Designing a minibinder against KdsC

The target is the bacterial 3-deoxy-D-manno-octulosonate 8-phosphate phosphatase KdsC.

Target sequence: MQDLQARARQIELVIFDVDGVLTDGSLFLGDDGQEYKAFNSKDGHGMKMLQQAGVKIAIITGRTSEVVRIRMQSLGIEHVFQGIENKLEAYEELKRRLRLDDAQIAYVGDDVVDLPVMTRVGLAICVADGHALVRRHAHWTTSHAGGRGAAREVCELLMDAQGKLAAALDAYLA

Starting binder sequence: SKSFPEKLEEFFKEFQSDEFWDPFREFLEKKGGKPTDKEKDEFLEEMKKRFKKMREERERRFGFRRGRR

Computed backbone of the complex, before any changes:
Amino acid sequence: MQDLQARARQIELVIFDVDGVLTDGSLFLGDDGQEYKAFNSKDGHGMKMLQQAGVKIAIITGRTSEVVRIRMQSLGIEHVFQGIENKLEAYEELKRRLRLDDAQIAYVGDDVVDLPVMTRVGLAICVADGHALVRRHAHWTTSHAGGRGAAREVCELLMDAQGKLAAALDAYLA
Amino acid sequence: SKSFPEKLEEFFKEFQSDEFWDPFREFLEKKGGKPTDKEKDEFLEEMKKRFKKMREERERRFGFRRGRR
Repeated sequence: MQDLQARARQIELVIFDVDGVLTDGSLFLGDDGQEYKAFNSKDGHGMKMLQQAGVKIAIITGRTSEVVRIRMQSLGIEHVFQGIENKLEAYEELKRRLRLDDAQIAYVGDDVVDLPVMTRVGLAICVADGHALVRRHAHWTTSHAGGRGAAREVCELLMDAQGKLAAALDAYLA
Repeated sequence: SKSFPEKLEEFFKEFQSDEFWDPFREFLEKKGGKPTDKEKDEFLEEMKKRFKKMREERERRFGFRRGRR
């Protein structure tokens, strides 16, 4: 518990996978050939609050979807890597671009394709319904499932560890 | 004609509301993974009506002009 808080305190960037993390992993293919995603509005609200608290957000996903681009644009997320076969390459590019060390980065994943990054970051997080091997290599596992509040829970963990959650919530009480 | 993603992008420019995503998730789940163009268009039109009504109700509560003149 104290180790988790110490790790979370250092985080300046959190990276989310999309499928199975921001969604429940379901794929919806319209008759137009487009992939559609089932996002959660509470996750989005948490991600907006986290960015306002000064923690950057990035997305690394192996799939490509216009709905993901639109979603992340509406959330003000600028670092979006879609169509990524090698997630570690995108991760190293983000580190270089933002001049961050592994210890300053959190990664939220659900499946074995996330492990090359998760074994490197300062805070590796698995969603509640993630793969058992991924959970074993994570520093923390959420109590909410992917697409069902897991990302919101991560955002609140980070804000709380950095002493910013109460202020972020109080903004909505004024 | 515009694609659904283009229509969706226009929707967000006008309404800028994350409240869209919960009903959209329910819509996708009900369709079992293969929503048709017609179904997507009907859903989006319903969302436009719903969000316009909510905006009008907010304006009525905080800036109703007919009752204030």

All structures and binding effects here are computed estimates that only experiments could confirm.

1. The binder with proline 35 changed to valine should bind more avidly than the starting design, and it becomes the current lead. In this loop, proline rests against target Gly30 and makes a backbone hydrogen bond with target Asp31. Valine gives up the packing, keeps the bond and adds another to the backbone of target Leu29. Unlike proline, valine has a backbone NH to donate, which may help in this setting.

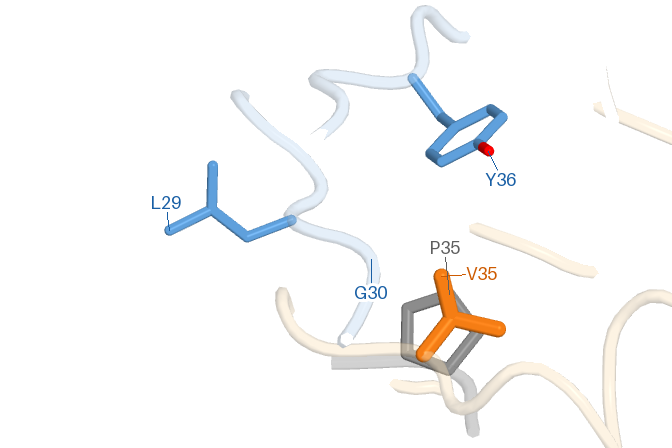
Proline 35 to valine, with the old side chain gray, the new one orange, and target Leu29, Gly30 and Tyr36 blue. Each close-up shows one of several predicted models, with close polar atoms joined by dashes; the text follows the consensus of the predictions, so the two can differ.

2. Swapping glutamate 29 to aspartate and lysine 40 to glutamine gives a design predicted to underperform the current lead badly. Binder Glu29 normally forms a salt bridge with target Arg148, while binder Lys40 pairs with target Asp32 and hydrogen-bonds to target Tyr36. The variant cannot be placed reliably on the target, and neither swap can be singled out.

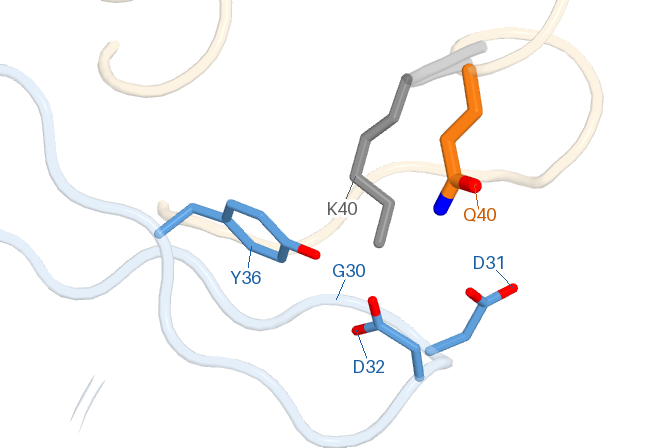
Lysine 40 to glutamine, overlaid on the earlier design's pose, with target Gly30, Asp31, Asp32 and Tyr36.

3. With aspartate 18 changed to glutamine, predicted affinity drops steeply. Asp18, in the binder's second helix, forms a salt bridge with target Lys48, which a neutral amide cannot reproduce. The lost charge is a plausible cause, although there is no dependable model of the new contacts.

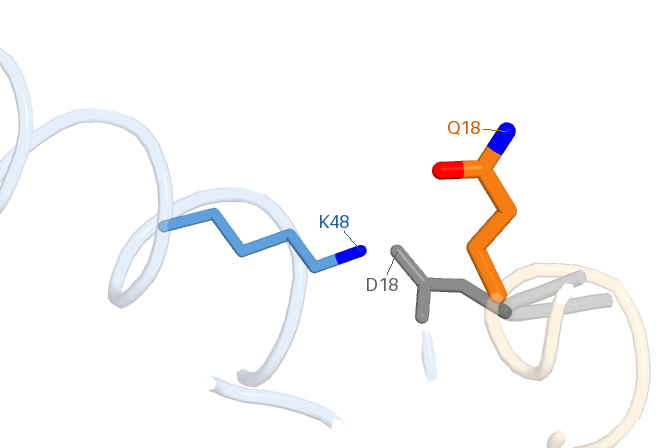
Aspartate 18 to glutamine, overlaid on the earlier design's pose, with target Lys48.

4. Phenylalanine 12 to leucine with lysine 40 to leucine: likely a better binder than the current lead, by prediction, and both swaps are kept. Binder Leu12 only grazes target Ile70, where phenylalanine packed. Binder Leu40 still lies against target Tyr36 but gives up lysine's hydrogen bond to it and the salt bridge with target Asp32. Binder Val35 also settles against that ring, while losing its bond to target Asp31. A nonpolar patch may suit the tyrosine, but the two swaps cannot be credited separately.

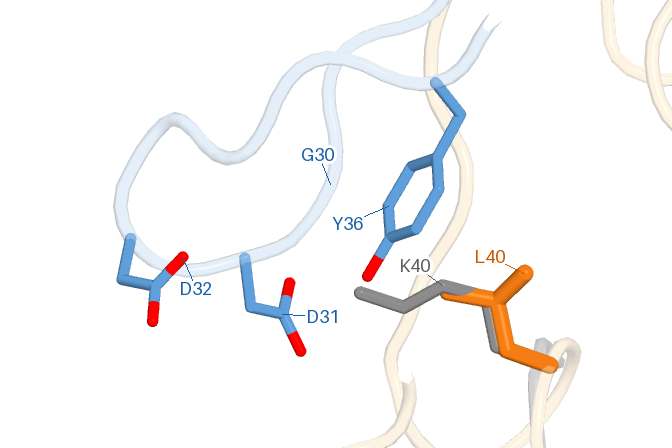
Lysine 40 to leucine, with target Gly30, Asp31, Asp32 and Tyr36.

5. Changing glutamate 9 to leucine is expected to make binding much less avid than the current lead's. From the binder's first helix, Glu9 touches target Ile70 and forms a salt bridge with target Arg69. Leucine preserves only the packing, which suggests that the charge pair matters here.

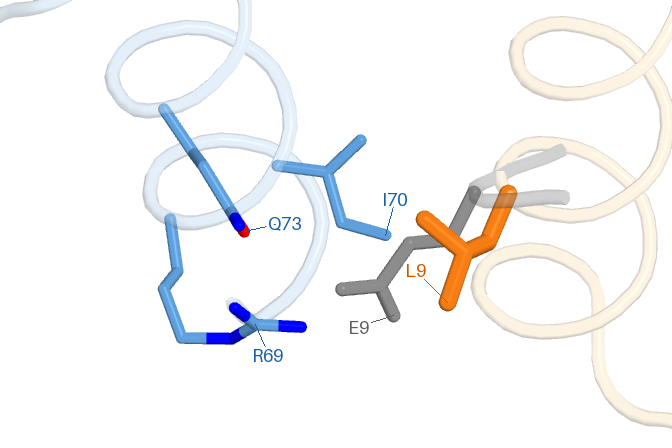
Glutamate 9 to leucine, with target Arg69, Ile70 and Gln73.

6. Aspartate 18 to glutamine, now made alongside Leu12 and Leu40 in the binder, is predicted to fall far short of the current lead. Glutamine lies against target Ser41 and Gly44 and hydrogen-bonds to target Arg71, but the salt bridge with target Lys48 disappears. Binder Trp21 also loses its contacts with target Ser41. Added neutral contacts apparently cannot replace a negative charge among these basic residues.

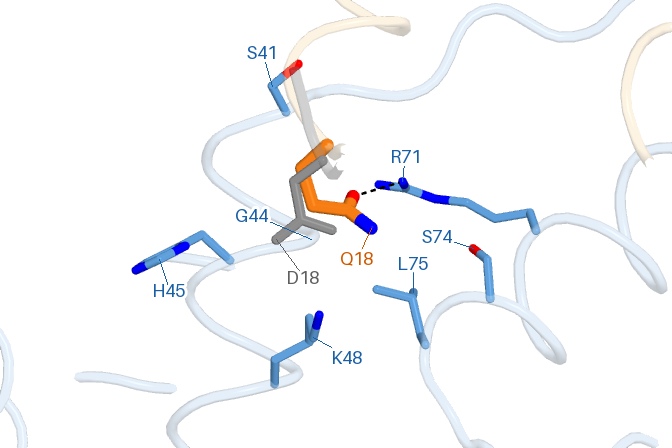
Aspartate 18 to glutamine, with target Ser41, Gly44, Lys48 and Arg71.

7. With serine 1 changed to glycine and aspartate 18 to glutamine, computed affinity moves sharply downward. Neither residue at binder position 1 holds a lasting contact with the target. Binder Gln18 touches target Ser41, Gly44, His45 and Lys48 and hydrogen-bonds to target Arg71, yet has no salt bridge. Since glutamine alone already gives a large loss, it probably accounts for this one.

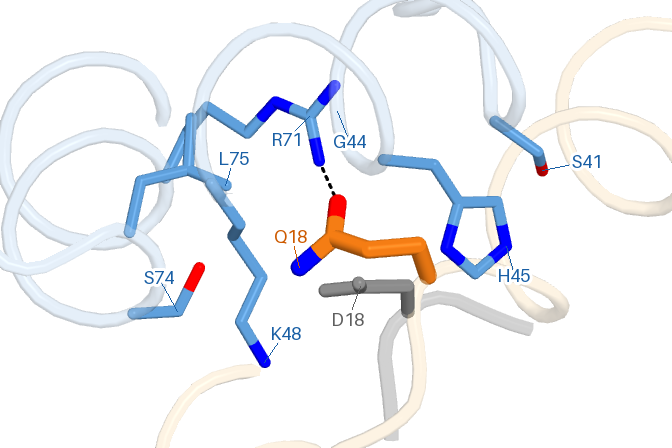
Aspartate 18 to glutamine, with target Ser41, Gly44, His45, Lys48 and Arg71.

8. Proline 5 to valine with arginine 25 to phenylalanine: predicted to be a much poorer binder than the current lead. Binder Pro5 sits against target Gln34 and Glu66. Binder Arg25 touches target Ala38 and hydrogen-bonds to the backbone of target Phe39, despite lying near the like charge of target Arg148. A phenyl ring cannot make that bond, but with two swaps and no trustworthy placement, the cause remains open.

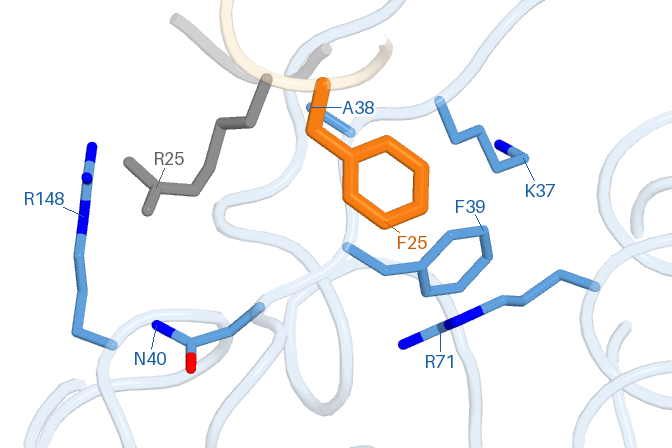
Arginine 25 to phenylalanine, with target Ala38, Phe39 and Arg148.

9. The binder with glutamate 9 to glutamine and glutamate 19 to glutamine is expected to bind far less avidly than the current lead. Binder position 19 only brushes target Ser41 before and after. Binder Gln9 keeps its contact with target Ile70 but loses the salt bridge with target Arg69. Glutamine nearly matches glutamate in shape, so this again points to charge at position 9, although the other swap may contribute.

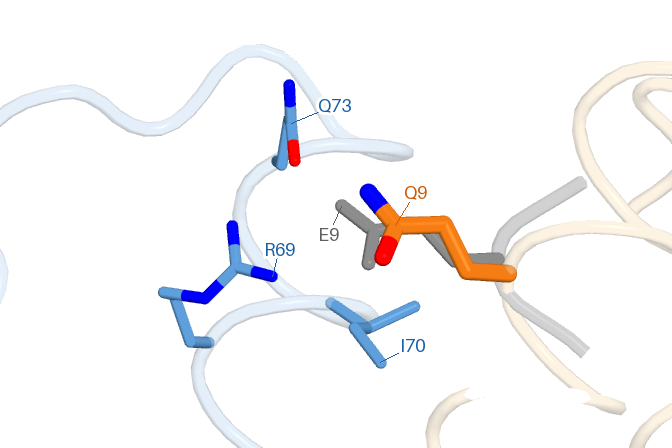
Glutamate 9 to glutamine, with target Arg69, Ile70 and Gln73.

10. Swapping aspartate 37 to arginine gives a design predicted to roughly match the current lead, which stays in place. Either residue, in the binder's third helix, hydrogen-bonds through its backbone to target Asp31. Arginine removes a negative charge beside that aspartate, and binder Val35 regains its bond there. However, binder Asp18 and Trp21 lose backbone bonds to target Ser41, so gains and losses may cancel.

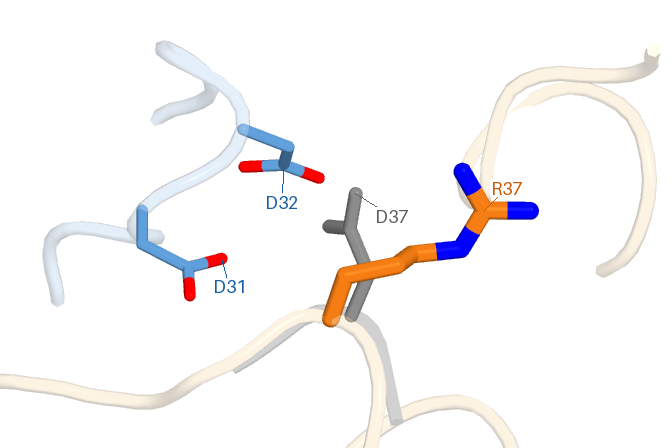
Aspartate 37 to arginine, with target Asp31 and Asp32.

11. With glutamate 9 changed to methionine and aspartate 22 to glutamate, modelled affinity falls a long way. Binder Met9 touches target Ile70 but cannot pair with target Arg69. Binder Asp22 hydrogen-bonds to both the backbone and side chain of target Ser41, whereas the longer glutamate merely skims target Phe39. Retaining the charge does not preserve that close fit, though either swap could explain the drop.

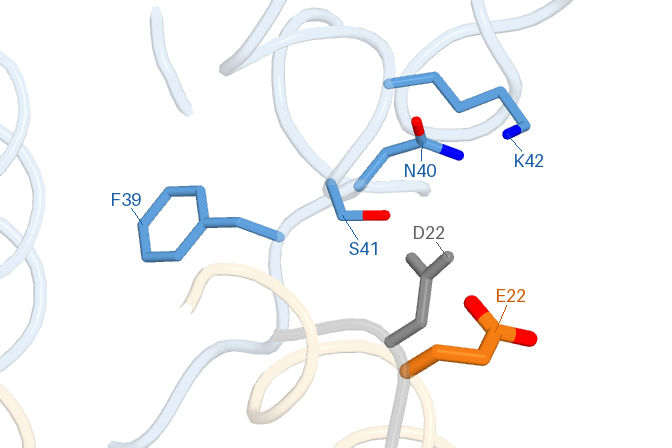
Aspartate 22 to glutamate, with target Phe39, Asn40, Ser41 and Lys42.

12. Aspartate 18 to glutamate with aspartate 37 to arginine: predicted to be a better binder than the current lead, and both swaps carry forward. Binder Glu18 forms a salt bridge with target Arg71 in place of Lys48 and lies against target Ser41, Gly44 and His45. Binder Glu19 gains a hydrogen bond to that histidine, and binder Arg37 keeps the backbone bond to target Asp31. Arginine alone makes little difference in trial 10, so the gain probably comes from Glu18, perhaps with arginine's help. Glutamate seems to combine glutamine's reach with aspartate's charge.

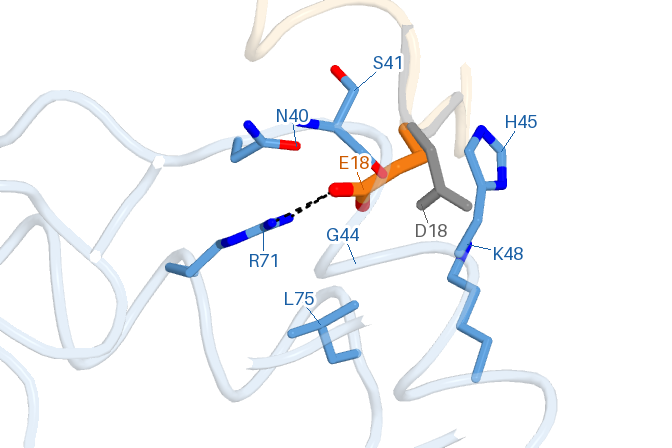
Aspartate 18 to glutamate, with target Ser41, Gly44, His45, Lys48 and Arg71.

13. The binder with valine 35 to proline and arginine 50 to asparagine is expected to bind about as avidly as the current lead, and neither swap is kept. Binder position 50 has no persistent target contact either way. Proline trades the backbone bond with target Leu29 for packing against target Gly30, while binder Arg25 recovers a bond to target Phe39. Valine's advantage in trial 1 may therefore depend on the rest of the sequence.

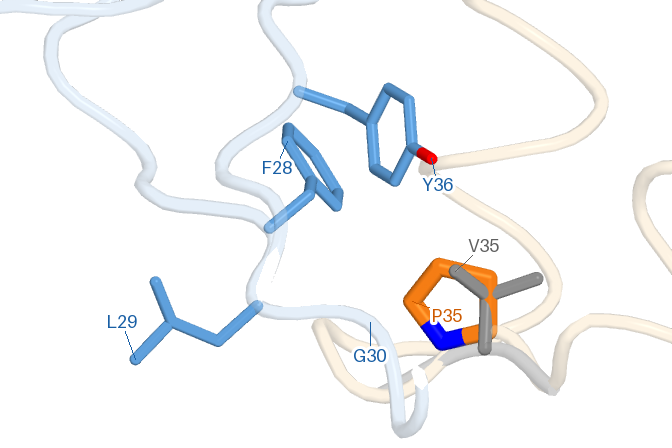
Valine 35 to proline, with target Phe28, Leu29, Gly30 and Tyr36.

14. Glutamate 18 to tyrosine with aspartate 22 to isoleucine is predicted to trail the current lead by a wide margin. Binder Tyr18 retains only contact with target His45, losing the salt bridge with target Arg71. Binder Ile22 touches target Ser41 without aspartate's hydrogen bonds. Both swaps remove polar interactions, and their shares of the loss cannot be separated.

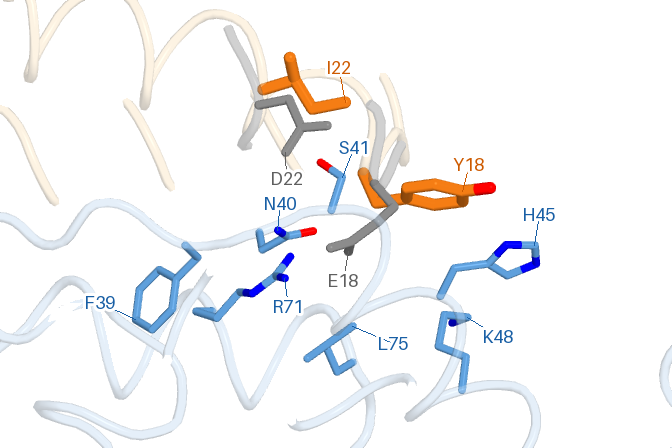
Glutamate 18 to tyrosine and aspartate 22 to isoleucine, with target Ser41, His45, Lys48 and Arg71.

15. With leucine 40 changed to phenylalanine, predicted affinity declines sharply. Both side chains rest against target Tyr36. Elsewhere, binder Glu18 loses packing with target Ser41 and binder Trp21 with target Val67, although binder Arg37 gains a salt bridge with target Asp32. The bulkier ring may shift the binder, but the contacts do not clearly explain so large a loss.

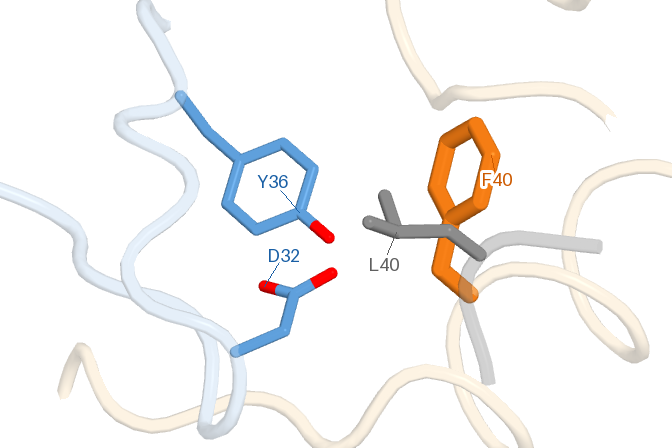
Leucine 40 to phenylalanine, with target Asp32 and Tyr36.

16. Glutamate 18 to histidine with leucine 40 to phenylalanine: computed to be a far poorer binder than the current lead. No reliable bound arrangement emerges. A mostly neutral histidine would presumably lose the salt bridge with target Arg71, but phenylalanine beside target Tyr36 is already costly alone, so histidine's own effect is unknown.

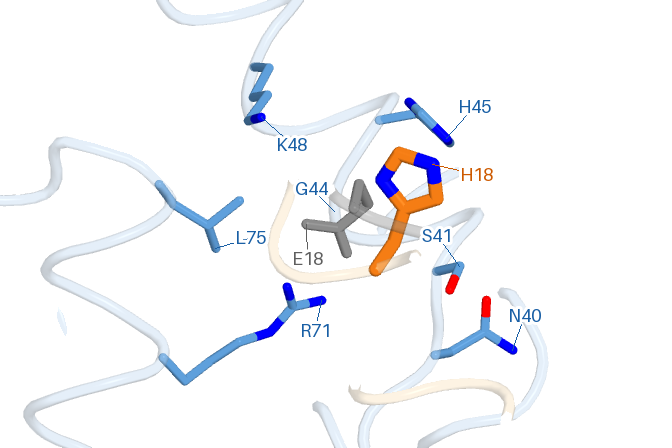
Glutamate 18 to histidine, overlaid on the earlier design's pose, with target Ser41, His45, Lys48 and Arg71.

The best design overall comes from trial 12 and is predicted to bind far better than the start. It carries five swaps: phenylalanine 12 to leucine, aspartate 18 to glutamate, proline 35 to valine, aspartate 37 to arginine and lysine 40 to leucine.

Final binder sequence: SKSFPEKLEEFLKEFQSEEFWDPFREFLEKKGGKVTRKELDEFLEEMKKRFKKMREERERRFGFRRGRR

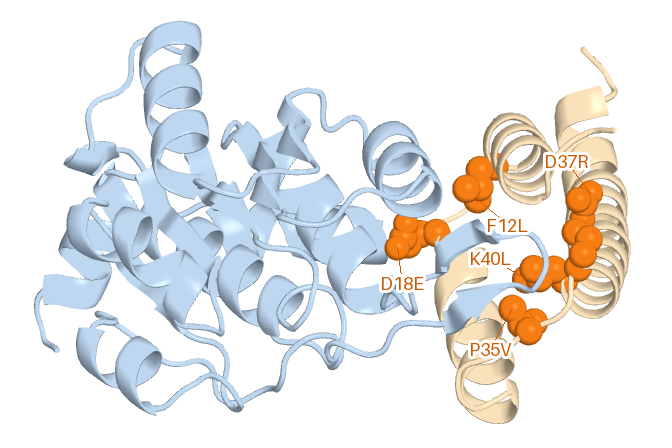
The final complex, with the target pale blue, the binder pale orange, and side chains that differ from the start as orange spheres.

The predictions favor a binder that meets this target's basic residues with acidic side chains: glutamate at position 9 for target Arg69, and glutamate at position 18 for target Arg71. A short aspartate at binder position 22 appears to suit target Ser41, though it is only ever changed alongside another residue. Nonpolar packing surrounds these contacts, with binder Trp21 against target Phe39 and Val67, and binder Phe4, Leu28 and Leu40 against target Tyr36. Of those four positions only 40 is varied, and there leucine is favored over phenylalanine. The binder loop around Val35 adds backbone hydrogen bonds to target Leu29 and Asp31. The predictions argue against neutralizing binder positions 9 or 18, placing a bulky ring at 40, or accepting extra packing in exchange for the charge at 18.